Fitting a nanobody to a mussel IgGFc-binding domain

How can a binder satisfy acidic, basic and nonpolar side chains that lie side by side? This patch of strands and loops on the IgGFc-binding protein N-terminal domain-containing protein of Dreissena polymorpha poses that problem. All structures and outcomes here come from computation, not from laboratory measurement.

Target: MITVPATENQETEYIYETPTSLSYHHASITIKTDQATGLRIDGASFDRSDELRTTLNNIQFSIIRLTVTAGKHHIYHIDPDVSFSVIVYGFDTAESYGFPLGLSTNDGP

Starting nanobody: EVQLVESGGGLVQAGGSLRLSCVASGISLGDLSLAWYRQPPGNERDWVATIFDEFIDPADSVKGRFTVSRDNAKNTLYLQMNSLEPEDTATYYCWDHSSKIWGQGTLVTVSS

A model of the two together, with the target as the first chain:
């Protein structure tokens, strides 16, 4: 599912730590397709082998899914004006989690 | 209030080296996601490198030639530029992702 971007739900950078030590951790990133090559994670380029594309209001978006290790992660874009959204989730046989990043009232204004 | 002030720019011959500094005030650098960008004359700003925690992420065009470091005691971010080429000519800016503050920039001119 792609979320229609609201400005307050999209940032240019996300710093987060996985909430548990479950076996599997993932991040799902939604970004305009023509901007996806600028995405970085943990000081490296994204692995885009798990990418789906969809169109909303005649704009093509990419939904990129990554497997990440447990712990702290830094997701950002090389263009400081490009925003994107991130949903993080994880699971094993008995437990799971999932939530979007950046939904707080923010510490900004 | 966060402020970033770049310095160290100047005129240098191709193949030469420069070290740029970005001094921060109003916040400690140790916890920041910081980046260097550059704006060539008449062009848009380009990403040069990002530093977060212990990770340094340089753009492919400068990888191996530019090194980013920081000195938390001096609250200063550095960009060491080696093997400079004329296409490195630009105004260099430091950027703090969290405060979304740019410095004023420092001009680097590389002559052939």
């Amino acid at each position: 599912m792609i979320t229609v971007p609201a400005t307050e739900n999209q940032e240019t950078e996300y710093i987060y730590e996985t909430p548990t030590s479950l076996s599997y951790h993932h991040a799902s990133i939604t970004i305009k397709t023509d901007q996806a090559t600028g995405l970085r994670i943990d000081g490296a380029s994204f692995d885009r082998s798990d990418e789906l594309r969809t169109t909303l209001n005649n704009i093509q978006f990419s939904i990129i899914r990554l497997t990440v290790t447990a712990g702290k992660h830094h997701i950002y874009h090389i263009d400081p004006d490009v925003s994107f959204s991130v949903i993080v989730y994880g699971f094993d046989t008995a437990e799971s989690y999932g939530f979007p990043l950046g939904l707080s009232t923010n510490d900004g204004p | 209030e966060v402020q970033l002030v770049e310095s160290g720019g100047g005129l240098v011959q191709a193949g030469g080296s420069l070290r740029l500094s970005c001094v921060a005030s109003g916040i400690s650098l140790g916890d920041l996601s910081l980046a260097w960008y550059r704006q060539p004359p008449g062009n848009e700003r380009d990403w040069v490198a990002t530093i977060f925690d212990e990770f340094i992420d340089p753009a492919d065009s400068v990888k191996g030639r530019f090194t980013v470091s920081r000195d938390n005691a001096k609250n200063t971010l550095y960009l060491q530029m080696n093997s400079l080429e004329p296409e490195d000519t630009a105004t260099y800016y430091c950027w703090d992702h969290s405060s979304k503050i740019w410095g004023q920039g420092t001009l680097v001119t590389v002559s052939s």

Numbering is sequential along each chain, following no antibody scheme. Every replacement is in the binder, and each mutant is built from and compared with the incumbent, the best design so far.

1. Problem: What follows from aspartate 57 to serine in CDR2, with lysine 100 to arginine in CDR3? Solution: The mutant is expected to be a far weaker binder. Ser57 hydrogen-bonds to the backbone of target Gly43, but gives up aspartate's salt bridge to Arg40 and hydrogen bond to Tyr76. Where Lys100 grazed target Thr12, Arg100 forms a salt bridge with Glu11, apparently without compensating.

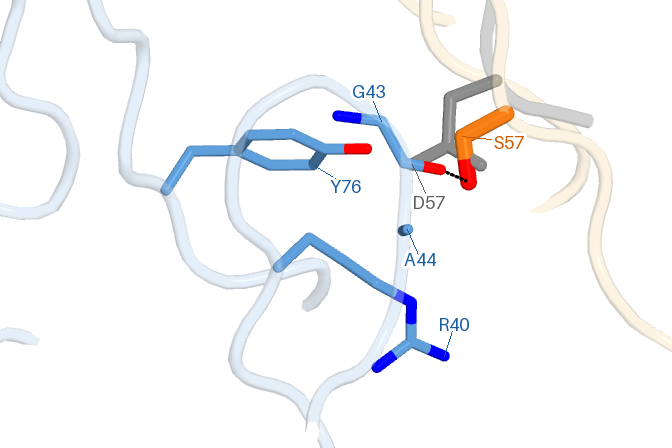
Aspartate 57 to serine near target Arg40, Gly43 and Tyr76, with the old side chain gray, the new orange and target residues blue. Here and below, any dashes link polar atoms that lie close in one sampled model; the text goes by what most predictions agree on, which may be fewer bonds.

2. Problem: What about phenylalanine 52 to leucine in CDR2, with serine 98 to aspartate in CDR3? Solution: The pair is predicted to be very harmful. The mutant cannot be placed reliably, leaving its contacts unknown. Leucine may not reproduce the ring's packing against target Ile15, Lys72 and His74, and aspartate may repel target Glu13, which Ser98 only brushes.

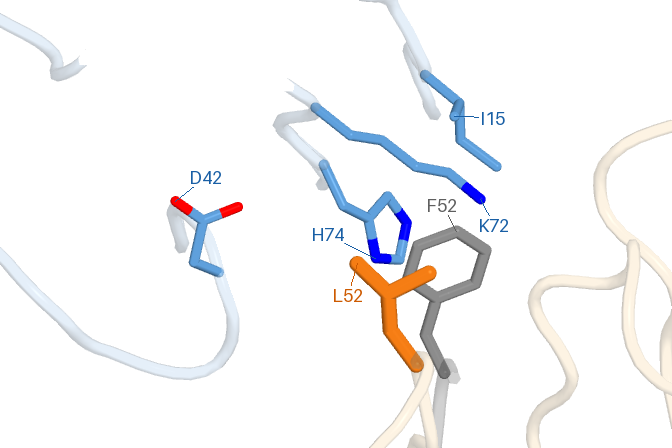
Phenylalanine 52 to leucine, beside target Ile15, Lys72 and His74.

3. Problem: How does serine 33 to leucine in CDR1 fare with aspartate 57 to threonine? Solution: A far weaker binder is expected, with no dependable pose. Leucine cannot make serine's hydrogen bonds to target Glu13 and His74, and threonine has no charge to offer target Arg40.

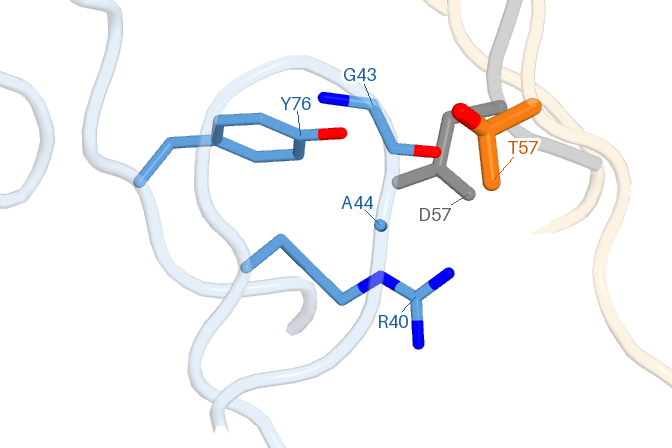
Aspartate 57 to threonine, overlaid on the incumbent's pose near target Arg40 and Tyr76.

4. Problem: What comes of phenylalanine 52 to glutamine with aspartate 57 to tryptophan? Solution: These replacements are predicted to do great harm, and the binding geometry is uncertain. Trading a packing ring for a polar amide, and a small acid for a bulky ring, plausibly disturbs both sites.

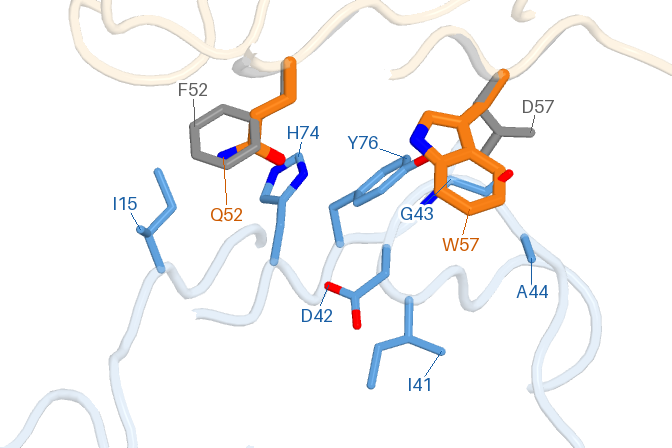
Phenylalanine 52 to glutamine and aspartate 57 to tryptophan, overlaid near target Ile15, His74 and Tyr76.

5. Problem: And phenylalanine 52 to glycine with aspartate 57 to asparagine? Solution: This mutant is expected to bind far more weakly. No trustworthy pose emerges, but glycine has no side chain to lay against target Ile15, and asparagine keeps aspartate's shape without the charge that complements target Arg40.

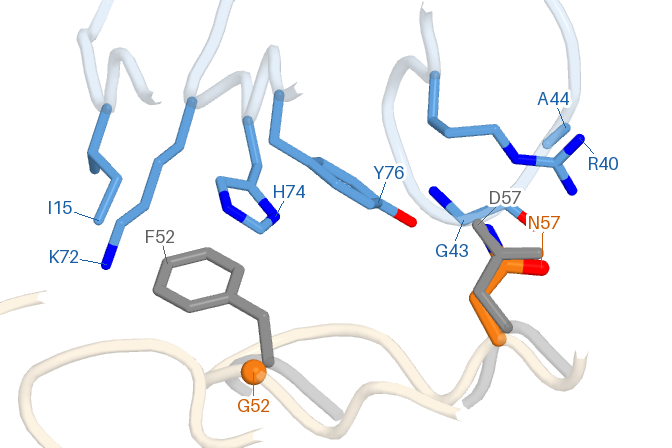
Phenylalanine 52 to glycine and aspartate 57 to asparagine, overlaid near target Ile15, Arg40 and His74.

6. Problem: What does serine 33 to glutamate do alone? Solution: It is predicted to be very harmful, leaving the binder's placement unresolved. A longer, negative side chain probably crowds the site and repels target Glu13, one of serine's hydrogen-bond partners.

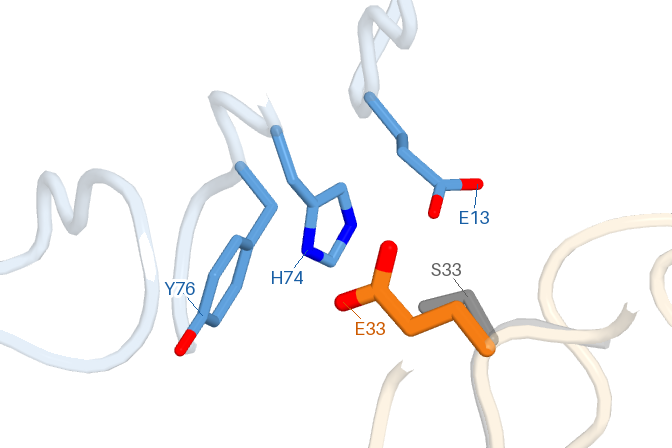
Serine 33 to glutamate, overlaid near target Glu13, His74 and Tyr76.

7. Problem: What if serine 33 to glutamate comes with threonine 50 to valine in CDR2? Solution: A far weaker binder is expected, with no settled pose. Valine resembles Thr50, which rests against target Tyr76, but lacks its hydroxyl. Since the glutamate does so poorly alone, valine's effect cannot be read.

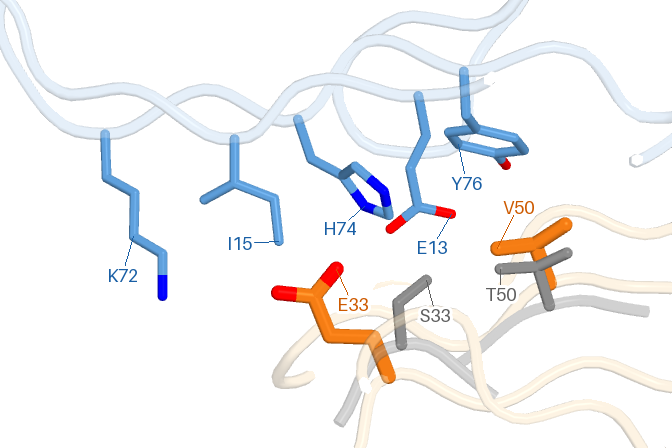
Serine 33 to glutamate and threonine 50 to valine, beside target Glu13, His74 and Tyr76.

8. Problem: How does serine 33 to proline fare with threonine 50 to isoleucine? Solution: Together they are predicted to be very harmful. The new contacts cannot be assigned, but proline removes the hydroxyl that bonds to target Glu13 and His74, while isoleucine may crowd target Tyr76.

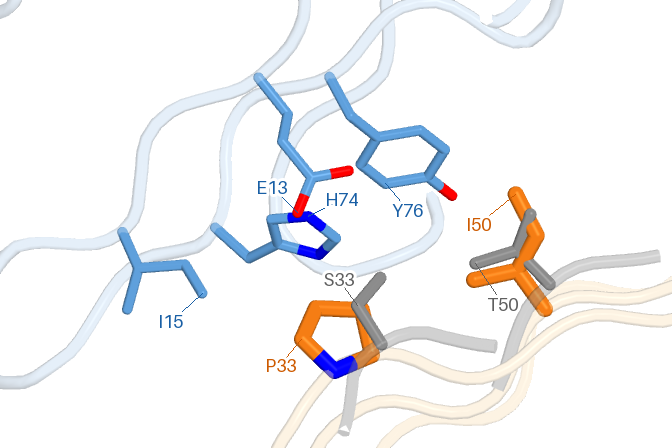
Serine 33 to proline and threonine 50 to isoleucine, beside target Glu13, His74 and Tyr76.

9. Problem: What about serine 33 to asparagine with aspartate 57 to histidine? Solution: Predicted binding is far weaker, and the pose is doubtful. Both newcomers can form hydrogen bonds, but both are larger, and histidine cannot supply a negative charge for target Arg40. Polarity alone seems insufficient.

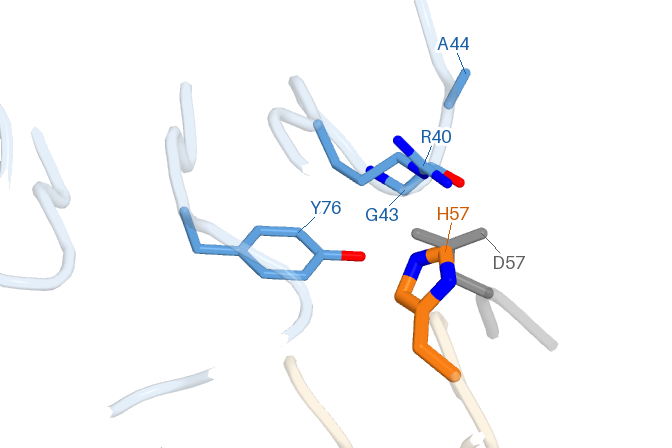
Aspartate 57 to histidine, beside target Arg40, Gly43 and Tyr76.

10. Problem: What does histidine 97 to leucine do in CDR3? Solution: The mutant is expected to be a stronger binder and becomes the incumbent. Leucine keeps histidine's packing against target Glu13 and also reaches Tyr76, whose ring plausibly suits a nonpolar neighbor. Elsewhere, binder Phe55 gains contact with target Asp42, while binder Ser33 loses its hydrogen bond to target His74.

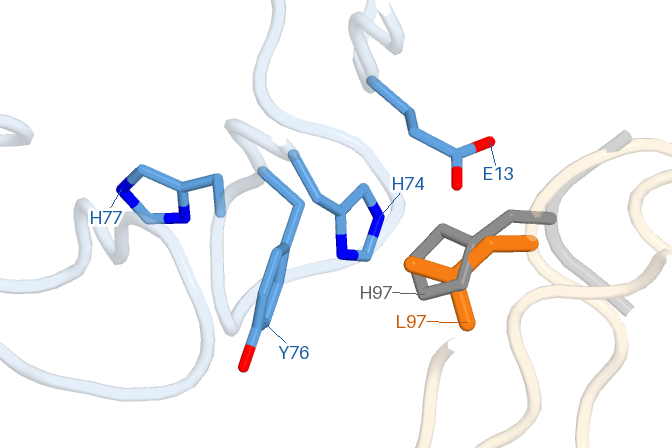
Histidine 97 to leucine, beside target Glu13, His74 and Tyr76.

11. Problem: With Leu97 carried forward, what follows from serine 33 to alanine and phenylalanine 52 to histidine? Solution: The pair is predicted to be very harmful, and yields no reliable pose. Alanine cannot keep the hydrogen bond to target Glu13, and histidine's smaller, more polar ring may suit target Ile15 poorly.

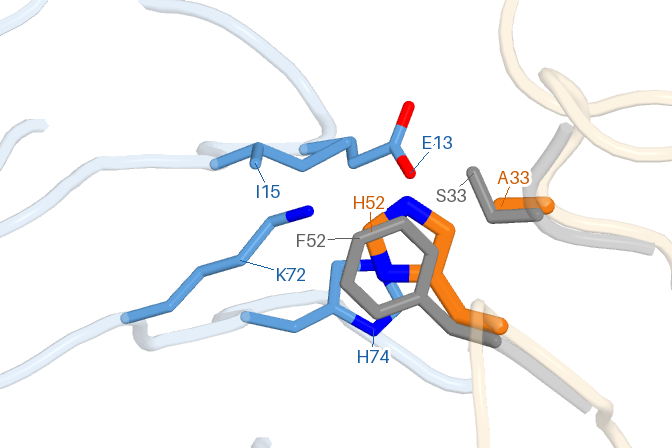
Serine 33 to alanine and phenylalanine 52 to histidine, overlaid near target Glu13, Ile15 and His74.

12. Problem: What comes of phenylalanine 52 to valine with aspartate 57 to glutamate? Solution: A far weaker binder is expected, its orientation unclear. Valine offers less packing surface, and glutamate may carry its charge too far out for target Arg40. Either replacement, or both, could be responsible.

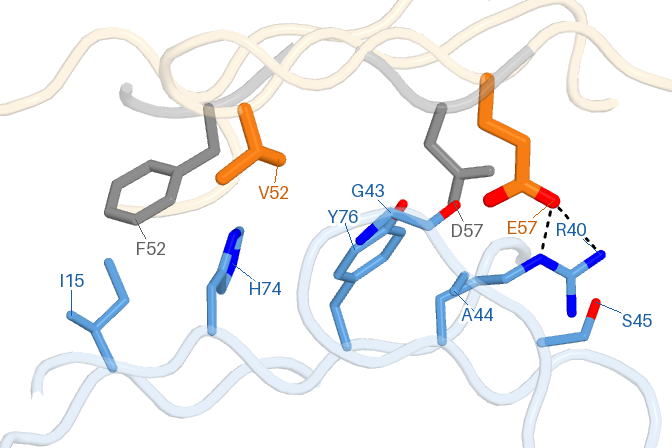
Phenylalanine 52 to valine and aspartate 57 to glutamate, beside target Ile15, Arg40 and Tyr76.

13. Problem: How does threonine 50 to isoleucine fare alone? Solution: It is predicted to be very harmful. Ile50 still lies against target Tyr76, but binder Leu97 loses contact with that residue, suggesting that the added bulk shifts the fit. Gains elsewhere, a salt bridge from binder Asp53 to target Lys72 and contact between binder Phe55 and target Gly43, do not rescue it. The contacts only partly explain so large a drop.

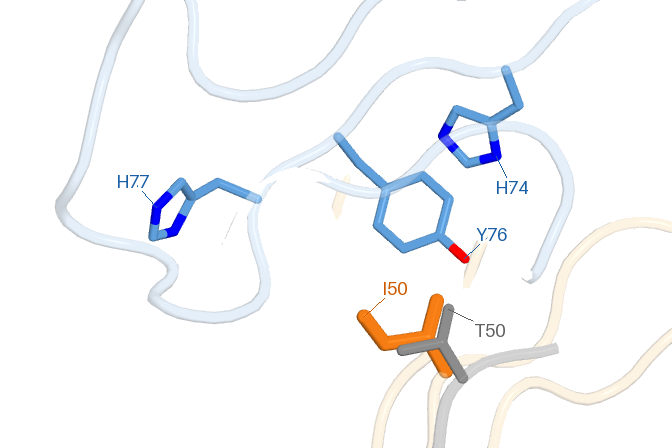
Threonine 50 to isoleucine, beside target His74, Tyr76 and His77.

14. Problem: What about phenylalanine 55 to tyrosine with aspartate 57 to glutamine, both in CDR2? Solution: The mutant is expected to bind far more weakly and cannot be positioned with confidence. Tyrosine adds a hydroxyl to the ring that meets target Asp42, while neutral glutamine cannot form the salt bridge to target Arg40, a plausible cost.

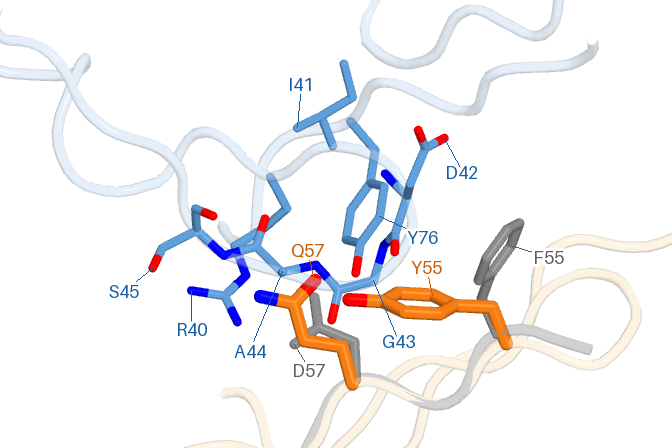
Phenylalanine 55 to tyrosine and aspartate 57 to glutamine, overlaid near target Arg40, Asp42 and Tyr76.

15. Problem: What about phenylalanine 55 to leucine with isoleucine 56 to threonine, both in CDR2? Solution: The pair is predicted to be helpful, and both replacements enter the incumbent. Leu55 keeps the contact with target Asp42 and adds Gly43, perhaps fitting this loop more closely. Ile56 only skimmed target Gly43, and Thr56 has no lasting target contact. Binder Thr50 also gains a hydrogen bond to target Tyr76. Neither replacement can be credited alone.

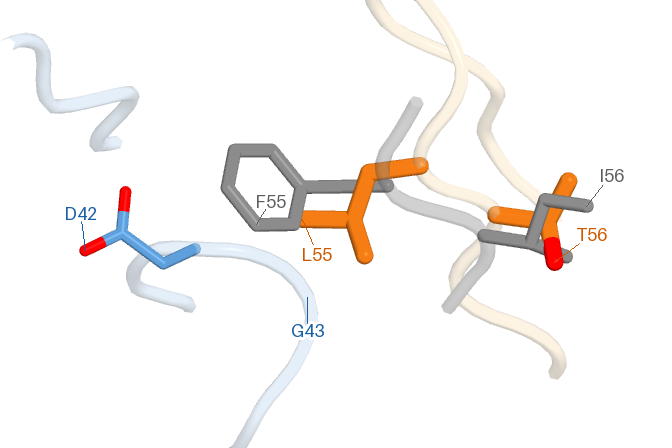
Phenylalanine 55 to leucine and isoleucine 56 to threonine, beside target Asp42 and Gly43.

16. Problem: What does aspartate 57 to tryptophan do alone? Solution: A far weaker binder is expected, with no credible pose. The large neutral ring cannot reproduce aspartate's pairing with target Arg40 and Tyr76, and probably fits badly beside Gly43.

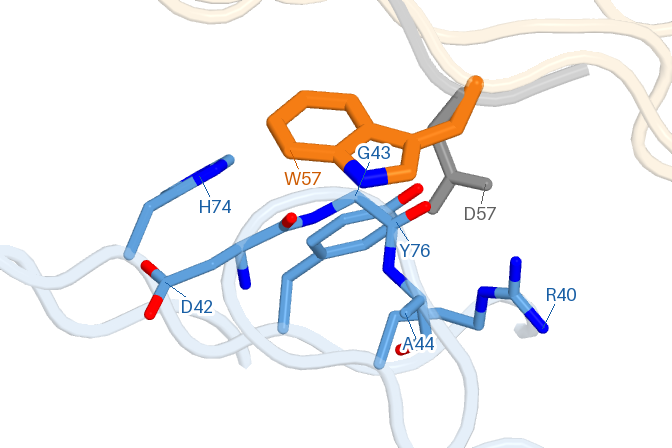
Aspartate 57 to tryptophan, overlaid near target Arg40, Gly43 and Tyr76.

The best design overall is mutant 15, carrying phenylalanine 55 to leucine, isoleucine 56 to threonine and histidine 97 to leucine. It is expected to be a stronger binder than the start, and its interface is predicted with moderate confidence.

Final nanobody: EVQLVESGGGLVQAGGSLRLSCVASGISLGDLSLAWYRQPPGNERDWVATIFDELTDPADSVKGRFTVSRDNAKNTLYLQMNSLEPEDTATYYCWDLSSKIWGQGTLVTVSS

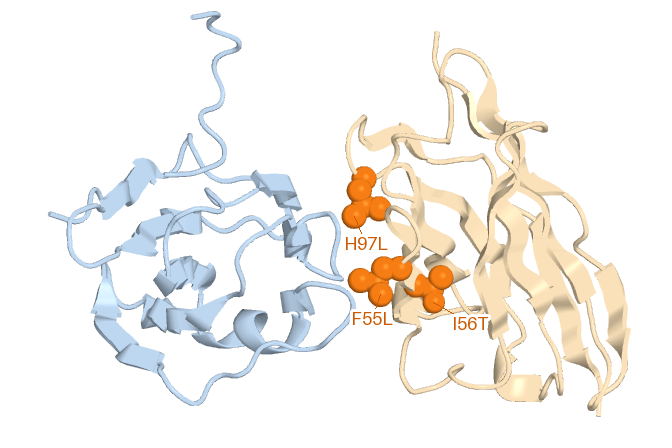
The final complex, with the target pale blue, the binder pale orange and side chains that differ from the start as orange spheres.

What does this target want? The predictions favor a binder with a small hydroxyl at 33 for target Glu13, phenylalanine at 52 across target Ile15, Lys72 and His74, and aspartate at 57 for target Arg40 and Tyr76. The case for Phe52 is less direct, since it is never replaced alone. They also favor Thr50 and Leu97 around target Tyr76, and Leu55, accompanied by Thr56, against target Asp42 and Gly43.

Binder Tyr37, Trp47, Trp95 and Trp102, all framework residues except Trp95, together provide aromatic packing over target Arg40, Ile78 and Pro80, though no mutant tests them.

The predictions disfavor glutamate at 33, isoleucine at 50 and tryptophan at 57, each very harmful alone. On balance, they favor preserving the short polar side chains and extending packing with leucines nearby.